Side-chain replacements in a nanobody designed against ParE

The starting design is a nanobody (VHH) of 119 residues with no well-defined predicted position on its target, the plasmid stabilization system protein ParE from Bacteroidota. The target sequence may represent a single domain of that protein. All structures and changes in binding described here are computational predictions, not measurements.

Target sequence: MRLIWTEDAMNDYHHNIDFLLERWTTRIAQEFIEQVEDILELIAIFPEMYPLSNYKSVRKVVIRKQISLFYKIDGENILLLRFWNNYQNPRKLKF

Starting nanobody: EVQLVESGGGVVQPGGSLRLSCAASGFTFSRTLMYWYRQAAGIERELIASISTDGGAAYVDSVKGRFTISRDNSENTMYLQMNSLRAEDTGLYYCAAMPFVGTIPRLYWGQGTLVTVSS

This is the structural model for those sequences.
């Protein structure tokens, strides 16, 4: 299936890499990049592999302890919605 | 085909400066996240700086304040300005890019340019 990167997902991805570089280590940031690549390959093949979240039709995959990917299936497309960092206020999580 | 060609490496004294360049081709540079990595002898490559499509930059603590990443989207070129160089900055410096191949971002590497900081 085709992955579609929303503007929010692109911005979140970049900000999470910056966060990991500044607050953790280069090795952790590099691991995050590799983990995301692997997860996206799996989702493209098995879109329903990861469980539904509390949000209607939105699926959640934990990438790291602090960072989760939210996505949904929309026809033949997979919409990447957020790479949510748990250090943020959870009330600001919107799709 | 994705190609990344680093240049600007060389030998400098501690406290010196170098500017690295990365010429990119084979992808839409202006829409691609770009990175600098470095590799000292006997150590795995480490990510040291990132730059977003709009020019936002991030750095690891060991280079923050001394290194500046930048990009020129009109020339498809990324730069790393390295100031106040130290012996521990010695290593092979790699340009890396994460273009979309289809719909999946993939990490590509250049061949590296050698930076040697020695007295």
């Amino acid at each position: 299936m085709r992955l579609i990167w929303t503007e929010d997902a692109m911005n979140d991805y970049h900000h999470n890499i910056d966060f990991l570089l500044e607050r953790w280590t280069t090795r952790i940031a590099q691991e995050f990049i590799e983990q995301v690549e692997d997860i996206l390959e799996l989702i493209a093949i098995f879109p329903e592999m990861y469980p539904l979240s509390n949000y209607k039709s939105v699926r959640k995959v934990v990438i790291r302890k602090q960072i989760s990917l939210f996505y949904k299936i929309d026809g033949e497309n997979i919409l990447l919605l957020r790479f949510w960092n748990n250090y943020q206020n959870p009330r600001k999580l919107k799709f | 085909e994705v190609q990344l060609v680093e240049s600007g490496g060389g030998v400098v004294q501690p406290g010196g400066s170098l500017r690295l360049s990365c010429a990119a081709s084979g992808f839409t540079f202006s829409r691609t996240l770009m990175y600098w990595y470095r590799q000292a002898a006997g150590i795995e490559r480490e990510l040291i700086a990132s730059i977003s499509t709009d020019g936002g930059a991030a750095y690891v603590d060991s280079v923050k304040g001394r290194f500046t990443i930048s990009r020129d989207n009109s020339e498809n070129t990324m730069y790393l300005q390295m100031n106040s160089l130290r012996a521990e900055d010695t290593g092979l410096y790699y340009c890396a890019a994460m273009p979309f191949v289809g719909t999946i971002p993939r990490l590509y590497w250049g061949q590296g340019t050698l930076v040697t900081v020695s007295s």

Residues are numbered sequentially along each chain, without an antibody numbering scheme. Every replacement is in the nanobody, and each variant is compared with the reference, meaning the best design up to that point.

1. L33W+T103G, in CDR1 and CDR3 respectively, is predicted to stabilize the complex greatly. The nanobody now takes up a defined position, with W33 against target W5, M10, Y13 and H14, and the G103 backbone hydrogen-bonded to target W5. The indole plausibly covers this largely aromatic patch better than leucine, while glycine may let the loop approach closely, but their contributions cannot be separated. This variant becomes the reference.

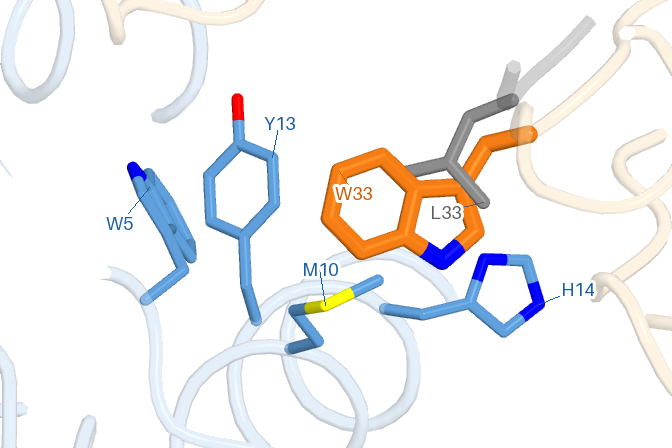
L33W beside target W5, M10, Y13 and H14, with the old side chain in gray, the new one in orange and target residues in blue. Each close-up shows one of several predicted models, with close polar atoms joined by dashes; only those that persist from model to model count as bonds in the text.

2. G103R comes out behind in the prediction and is not kept. In place of the glycine's backbone hydrogen bond to target W5, arginine bonds to the backbone of target M1 and rests against target L3 and A44. Meanwhile binder I104 loses target E37 and binder P105 loses target Y13, suggesting that making room for arginine displaces the neighbouring part of CDR3.

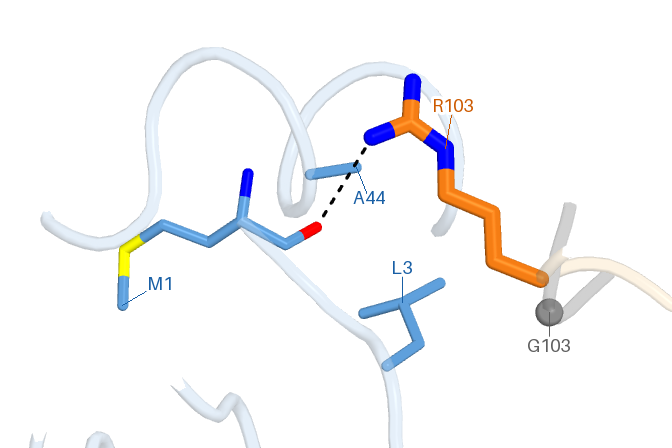
G103R with target M1, L3 and A44.

3. With P105K, in CDR3, predicted affinity falls sharply. The proline lies against the rings of target W5 and Y13, whereas the lysine variant cannot be placed reliably. A flexible, charged chain probably suits this aromatic surface poorly and also removes proline's restraint on the loop. P105 stays.

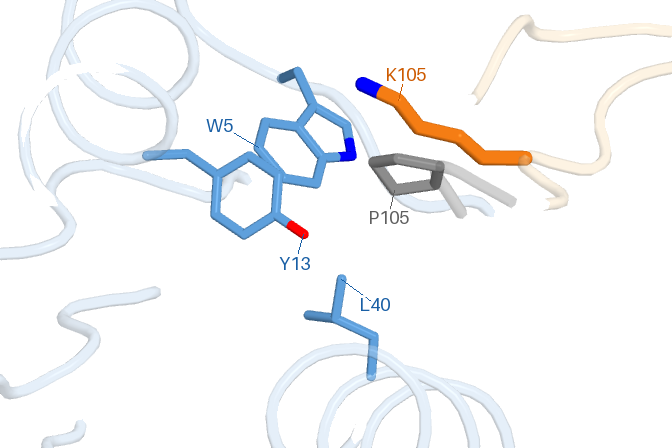
P105K overlaid on the earlier design's pose, near target W5, Y13 and L40.

4. F100W, in CDR3, gives a better predicted binder and is carried forward. Phenylalanine contacts target W5, and the larger indole reaches target M10 as well. Elsewhere, binder Y35 and M98 settle against target H14, and the backbone of binder Y59 gains a hydrogen bond to target E22. The benefit may therefore come partly from a wider adjustment of the interface.

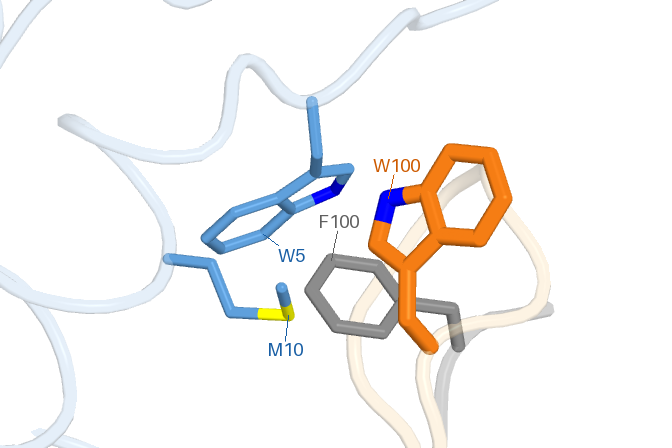
F100W with target W5 and M10, the old binder superimposed on the new pose.

5. S50D, in CDR2, is predicted to destabilize the complex severely. Serine hydrogen-bonds to target D18, whereas aspartate puts a second negative charge beside it. Repulsion is the likely cause, and the disturbance spreads: binder Y35 loses its hydrogen bond to target H14, and target E22 loses both its hydrogen bond with binder Y59 and its salt bridge with binder K64. Serine is retained.

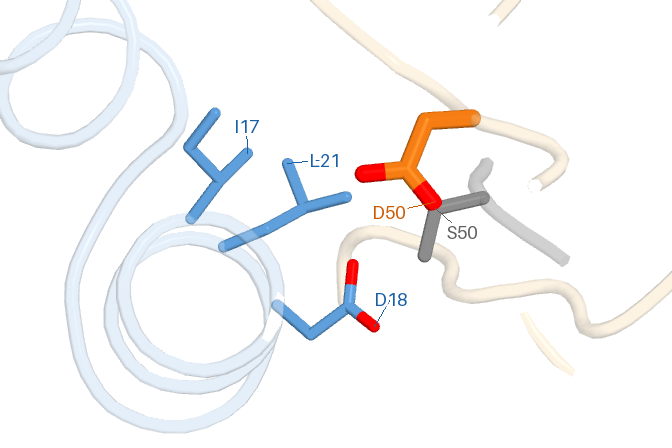
S50D next to target I17, D18 and L21.

6. G103R, now tested alongside W100, comes out far behind in the prediction. In this reference the glycine backbone hydrogen-bonds to target W5 and to the backbone of target L3; with arginine, no dependable arrangement emerges. Both tests suggest that this close approach leaves little room for a long side chain, and G103 remains.

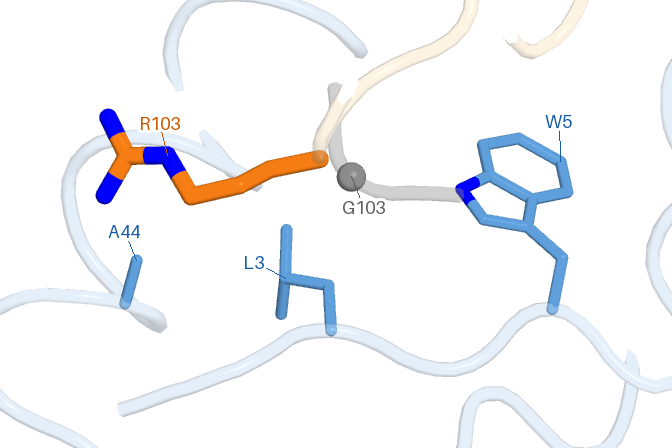
G103R with target L3, W5 and A44.

7. W33M yields a much poorer predicted binder and is dropped. The tryptophan at this stage lies against target H14 and H15, and the methionine variant has no settled position. Methionine is also hydrophobic, so the result suggests that the broad, rigid face of the indole matters beside these histidines.

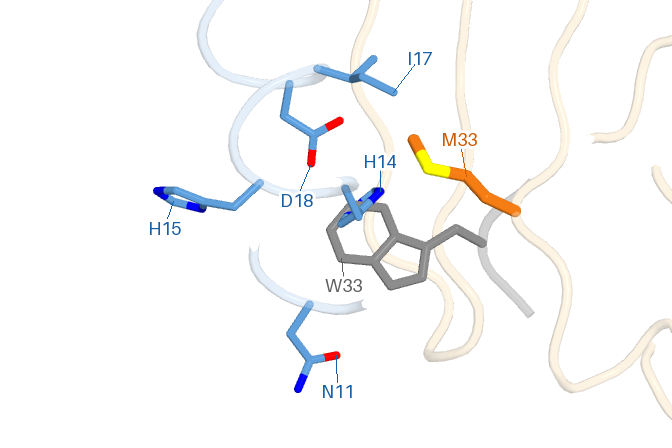
W33M among target N11, H14, H15, I17 and D18.

8. I104Y, in CDR3, is predicted to be very harmful. Isoleucine fits against E37, L40 and E41 on a target helix, but with tyrosine the placement of the nanobody becomes uncertain. The longer, flat side chain may not fit a space that suits a compact, branched one. The reference is unchanged.

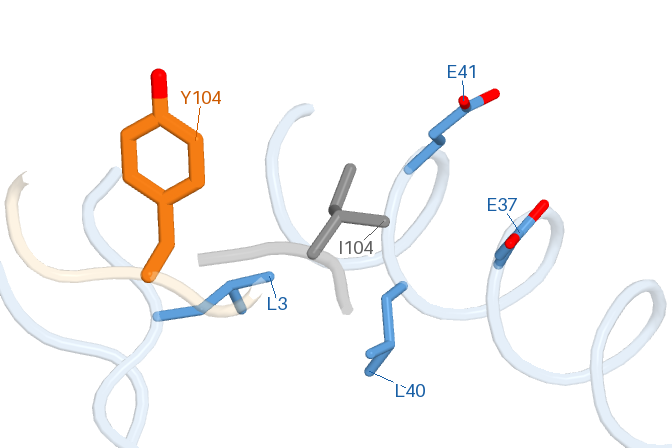
I104Y overlaid on the earlier design's pose, with target L3, E37, L40 and E41.

9. For I104W, predicted affinity falls steeply. The isoleucine's fit against target E37, L40 and E41 again gives way to a poorly defined complex. That both aromatic replacements fare so badly points to size or shape as a limit here, and I104 is kept.

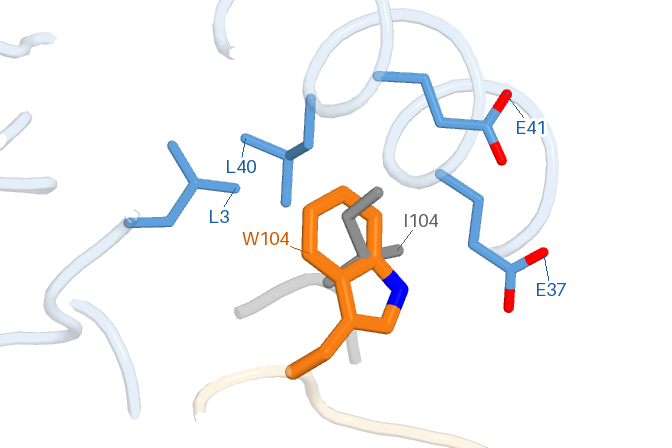
I104W beside target L3, E37, L40 and E41.

10. A58P+Y59F, both in CDR2, is predicted to destabilize the complex strongly. Alanine contacts target D18 and E22, while proline keeps only D18. F59 has no persistent contact, so the backbone hydrogen bond to target E22 disappears. Binder K64 also loses its salt bridge to that glutamate, and binder E46 parts from target T26. Proline may distort the strand, although neither replacement is tested alone. Neither is kept.

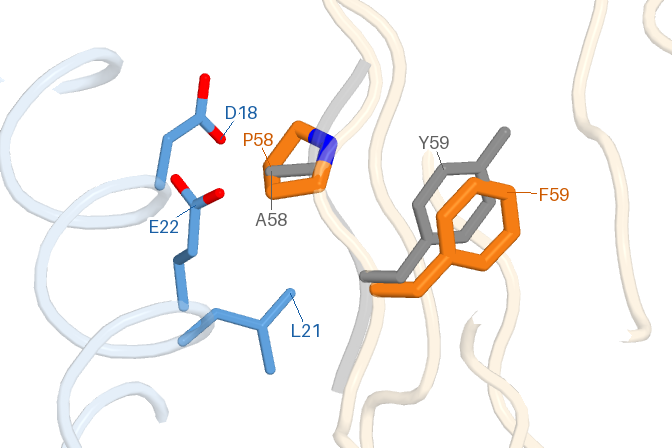
A58P+Y59F with target D18, L21 and E22.

11. Y59I+P105Y makes a far poorer predicted binder and is set aside. In the reference, the Y59 backbone bonds to target E22 and P105 meets target W5 and Y13; the variant has no reliable binding geometry. Since two separate parts of the interface change together, either replacement or both could be responsible.

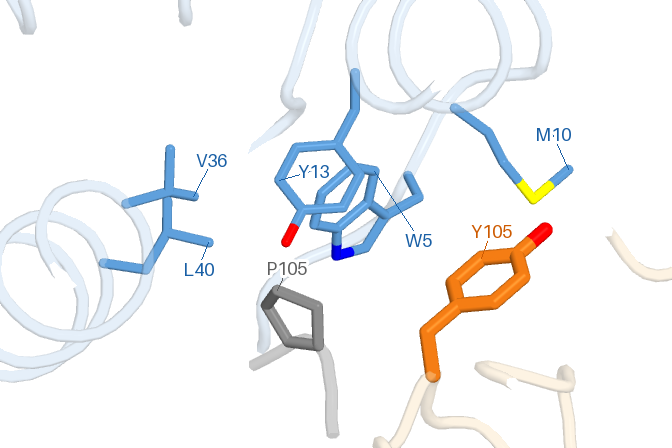
P105Y overlaid on the earlier design's pose, with target W5, M10, Y13, V36 and L40.

12. Y59P comes out far behind in the prediction. Tyrosine contributes a backbone hydrogen bond to target E22, and the proline variant cannot be positioned with any certainty. Proline lacks an amide hydrogen and restricts backbone angles, either of which could upset a strand that binds through its main chain. Y59 stays.

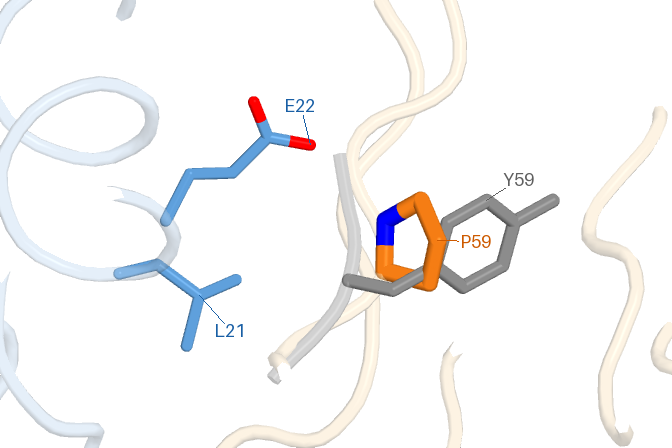
Y59P overlaid on the earlier design's pose, near target L21 and E22.

13. With W33R+Y59G, predicted affinity falls by a wide margin. R33 keeps contact with target H14, hydrogen-bonds to it and forms a salt bridge with target D18, but lacks the tryptophan's contact with target H15. G59 only grazes target L21 and E22, without the former hydrogen bond. Binder Y35 loses its hold on target H14, and binder K64 its salt bridge with target E22. The new polar contacts apparently cannot offset these losses, and the reference stands.

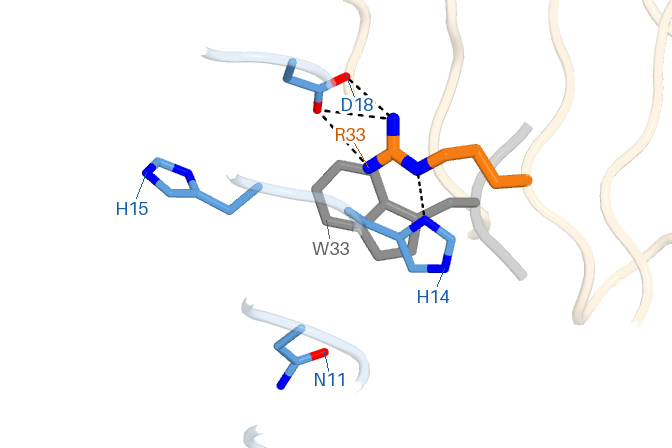
W33R with target N11, H14, H15 and D18.

14. G102I, in CDR3, is predicted to be helpful and enters the reference. Glycine scarcely reaches target L3, whereas isoleucine lies against target R2 and I4, and binder W100 gains a contact with target E7. A branched hydrophobic residue favors an extended backbone, which may suit a position alongside the target's N-terminal strand.

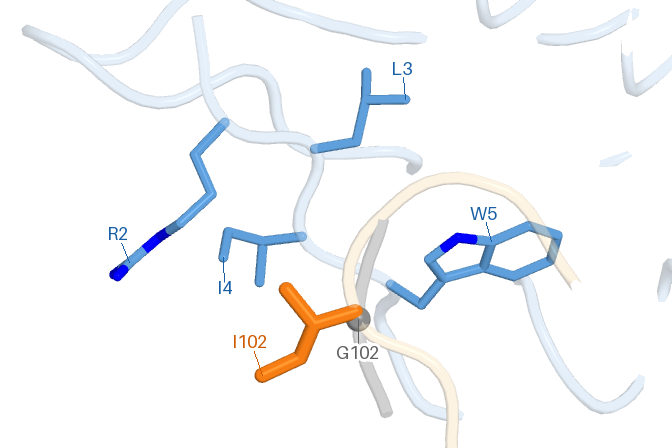
G102I alongside target R2, L3, I4 and W5.

15. M98H, in CDR3, is a poorer predicted binder. Methionine spans target Y13 and H14, while histidine touches only H14, and the backbone hydrogen bond from binder Y59 to target E22 is lost. A more polar, rigid ring probably follows this surface less well than the flexible methionine, which is retained.

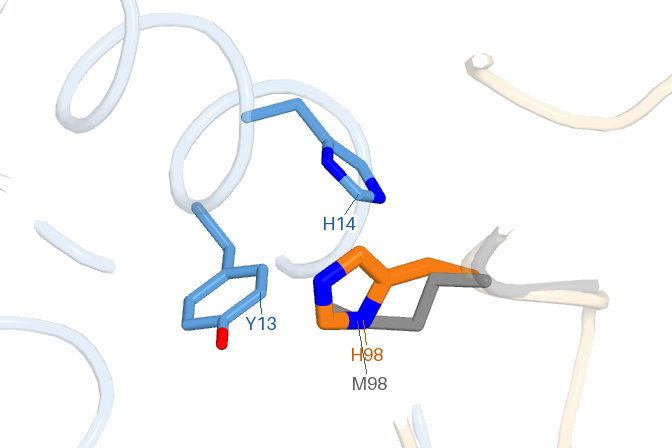
M98H beside target Y13 and H14.

16. W100F, which restores the starting residue, comes out ahead in the prediction and is adopted. Tryptophan contacts target E7 and M10, and phenylalanine only brushes M10, but binder V101 gains a main-chain hydrogen bond with the backbone of target W5. The preference is the reverse of that in variant 4. Since I102 has arrived in between, the preferred ring size may depend on how the rest of the loop sits.

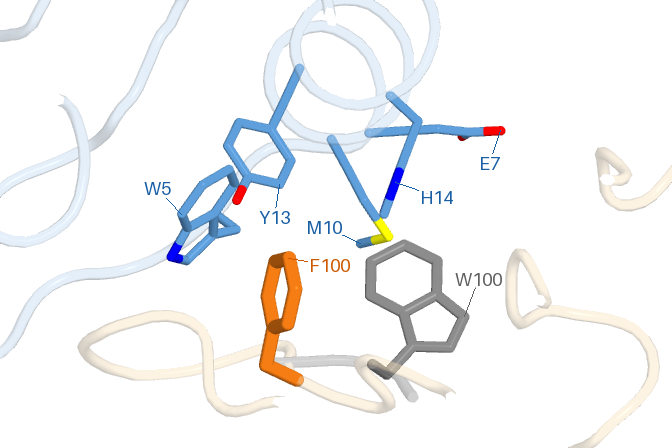
W100F among target W5, E7, M10, Y13 and H14.

17. I104K is predicted to be highly harmful. Isoleucine sits against target E37, L40 and E41, and although lysine could in principle pair with either glutamate, the variant finds no clear position. Together with the aromatic replacements, this suggests a need for compact nonpolar packing against the leucine and the glutamates' carbon chains. I104 remains.

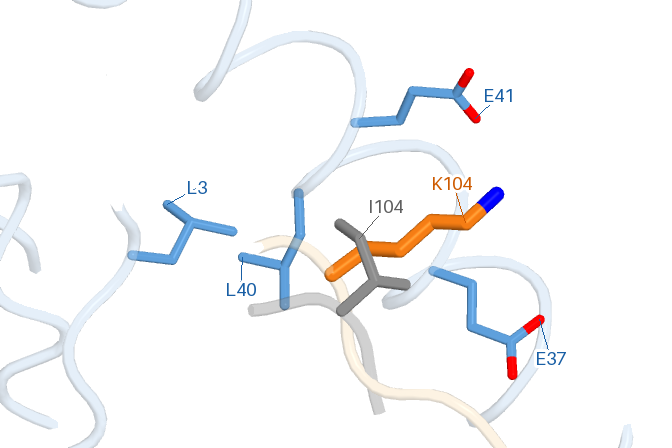
I104K with target L3, E37, L40 and E41.

18. M98I+P105Y is predicted to destabilize the complex greatly and is not carried forward. In the reference, M98 contacts target Y13 and H14, and P105 contacts target W5, Y13 and L40; the variant gives no trustworthy interface. P105Y also appears in variant 11, which makes it a suspect, but it is never tested alone.

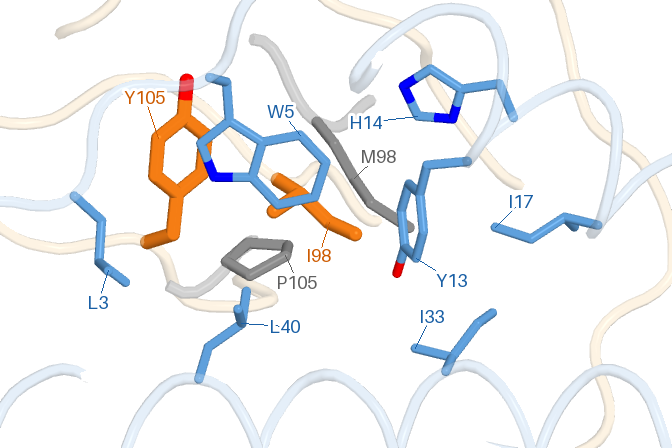
M98I+P105Y with target L3, W5, Y13, H14, I17, I33 and L40.

19. With P99L, in CDR3, predicted affinity rises, and the replacement is kept. Neither residue makes a lasting target contact, so direct interactions do not explain the gain. Binder Y37, M98 and F100 gain packing against target Q30, I33 and M10, respectively. Binder Y35 loses its packing against target H14, and the main-chain bonds of binder V101 to target W5 and binder G103 to target L3 disappear. Removing proline may let the loop settle differently.

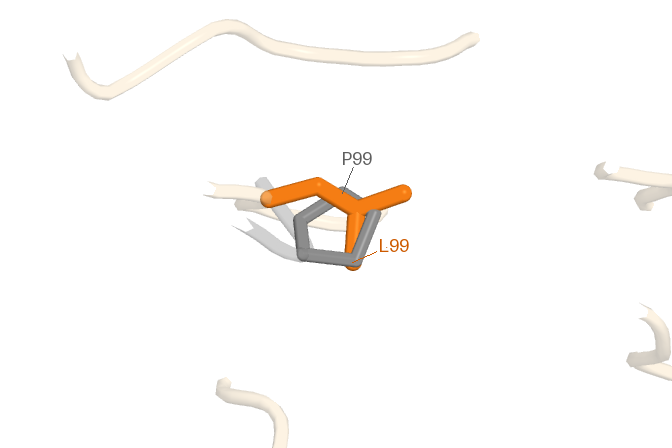
P99L, with the old binder superimposed on the new pose and no target residue near enough to draw.

The best design overall is variant 19, which carries L33W+P99L+G102I+T103G relative to the start. It is a far better predicted binder than the starting nanobody, and its interface is modelled with confidence.

Final nanobody: EVQLVESGGGVVQPGGSLRLSCAASGFTFSRTWMYWYRQAAGIERELIASISTDGGAAYVDSVKGRFTISRDNSENTMYLQMNSLRAEDTGLYYCAAMLFVIGIPRLYWGQGTLVTVSS

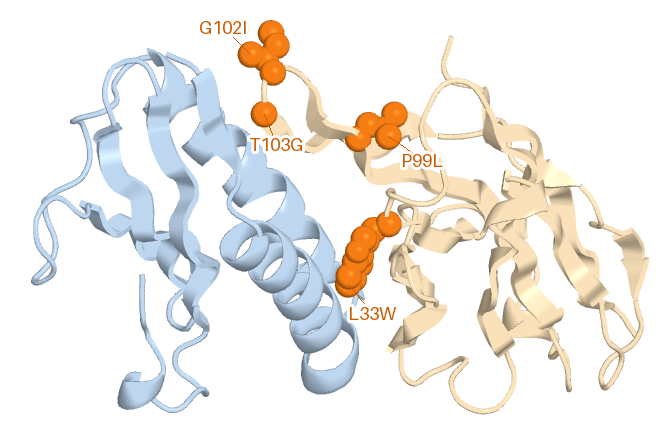
The whole final complex, with the target in pale blue, the binder in pale orange and side chains that differ from the start as orange spheres.

Against this target, the predictions favor closely fitted nonpolar side chains bordered by polar contacts. A broad aromatic ring at binder position 33 covers target H14 and H15. In CDR3, flexible M98, aromatic F100 and compact P105 and L107 share the surface formed by target W5, M10, Y13, H14, I33 and L40. Glycine is favored at 103, where the backbone bonds to target W5, and isoleucine at 104, with neighbouring R106 supplying the salt bridges to target E37 and E41. Binder L99 and I102 are also favored, perhaps through loop shape, as neither is among the final interface's steady contacts.

On the polar side, the predicted interface uses hydrogen bonds from binder Y35, Y37 and S50 to target H14, Q30 and D18, respectively. Target E22 is held by binder A58, the Y59 backbone and positively charged K64, while framework residues E46, L47 and V60 cover target L21 and T26.

The predictions disfavor a negative charge at binder position 50, proline at 59, methionine at 33, histidine at 98, arginine at 103, aromatic residues or lysine at 104, and the tested substitutes for proline at 105. Above all, they favor side chains that fit without dislodging the surrounding interface, since a new hydrogen bond or salt bridge does not by itself make a better predicted binder.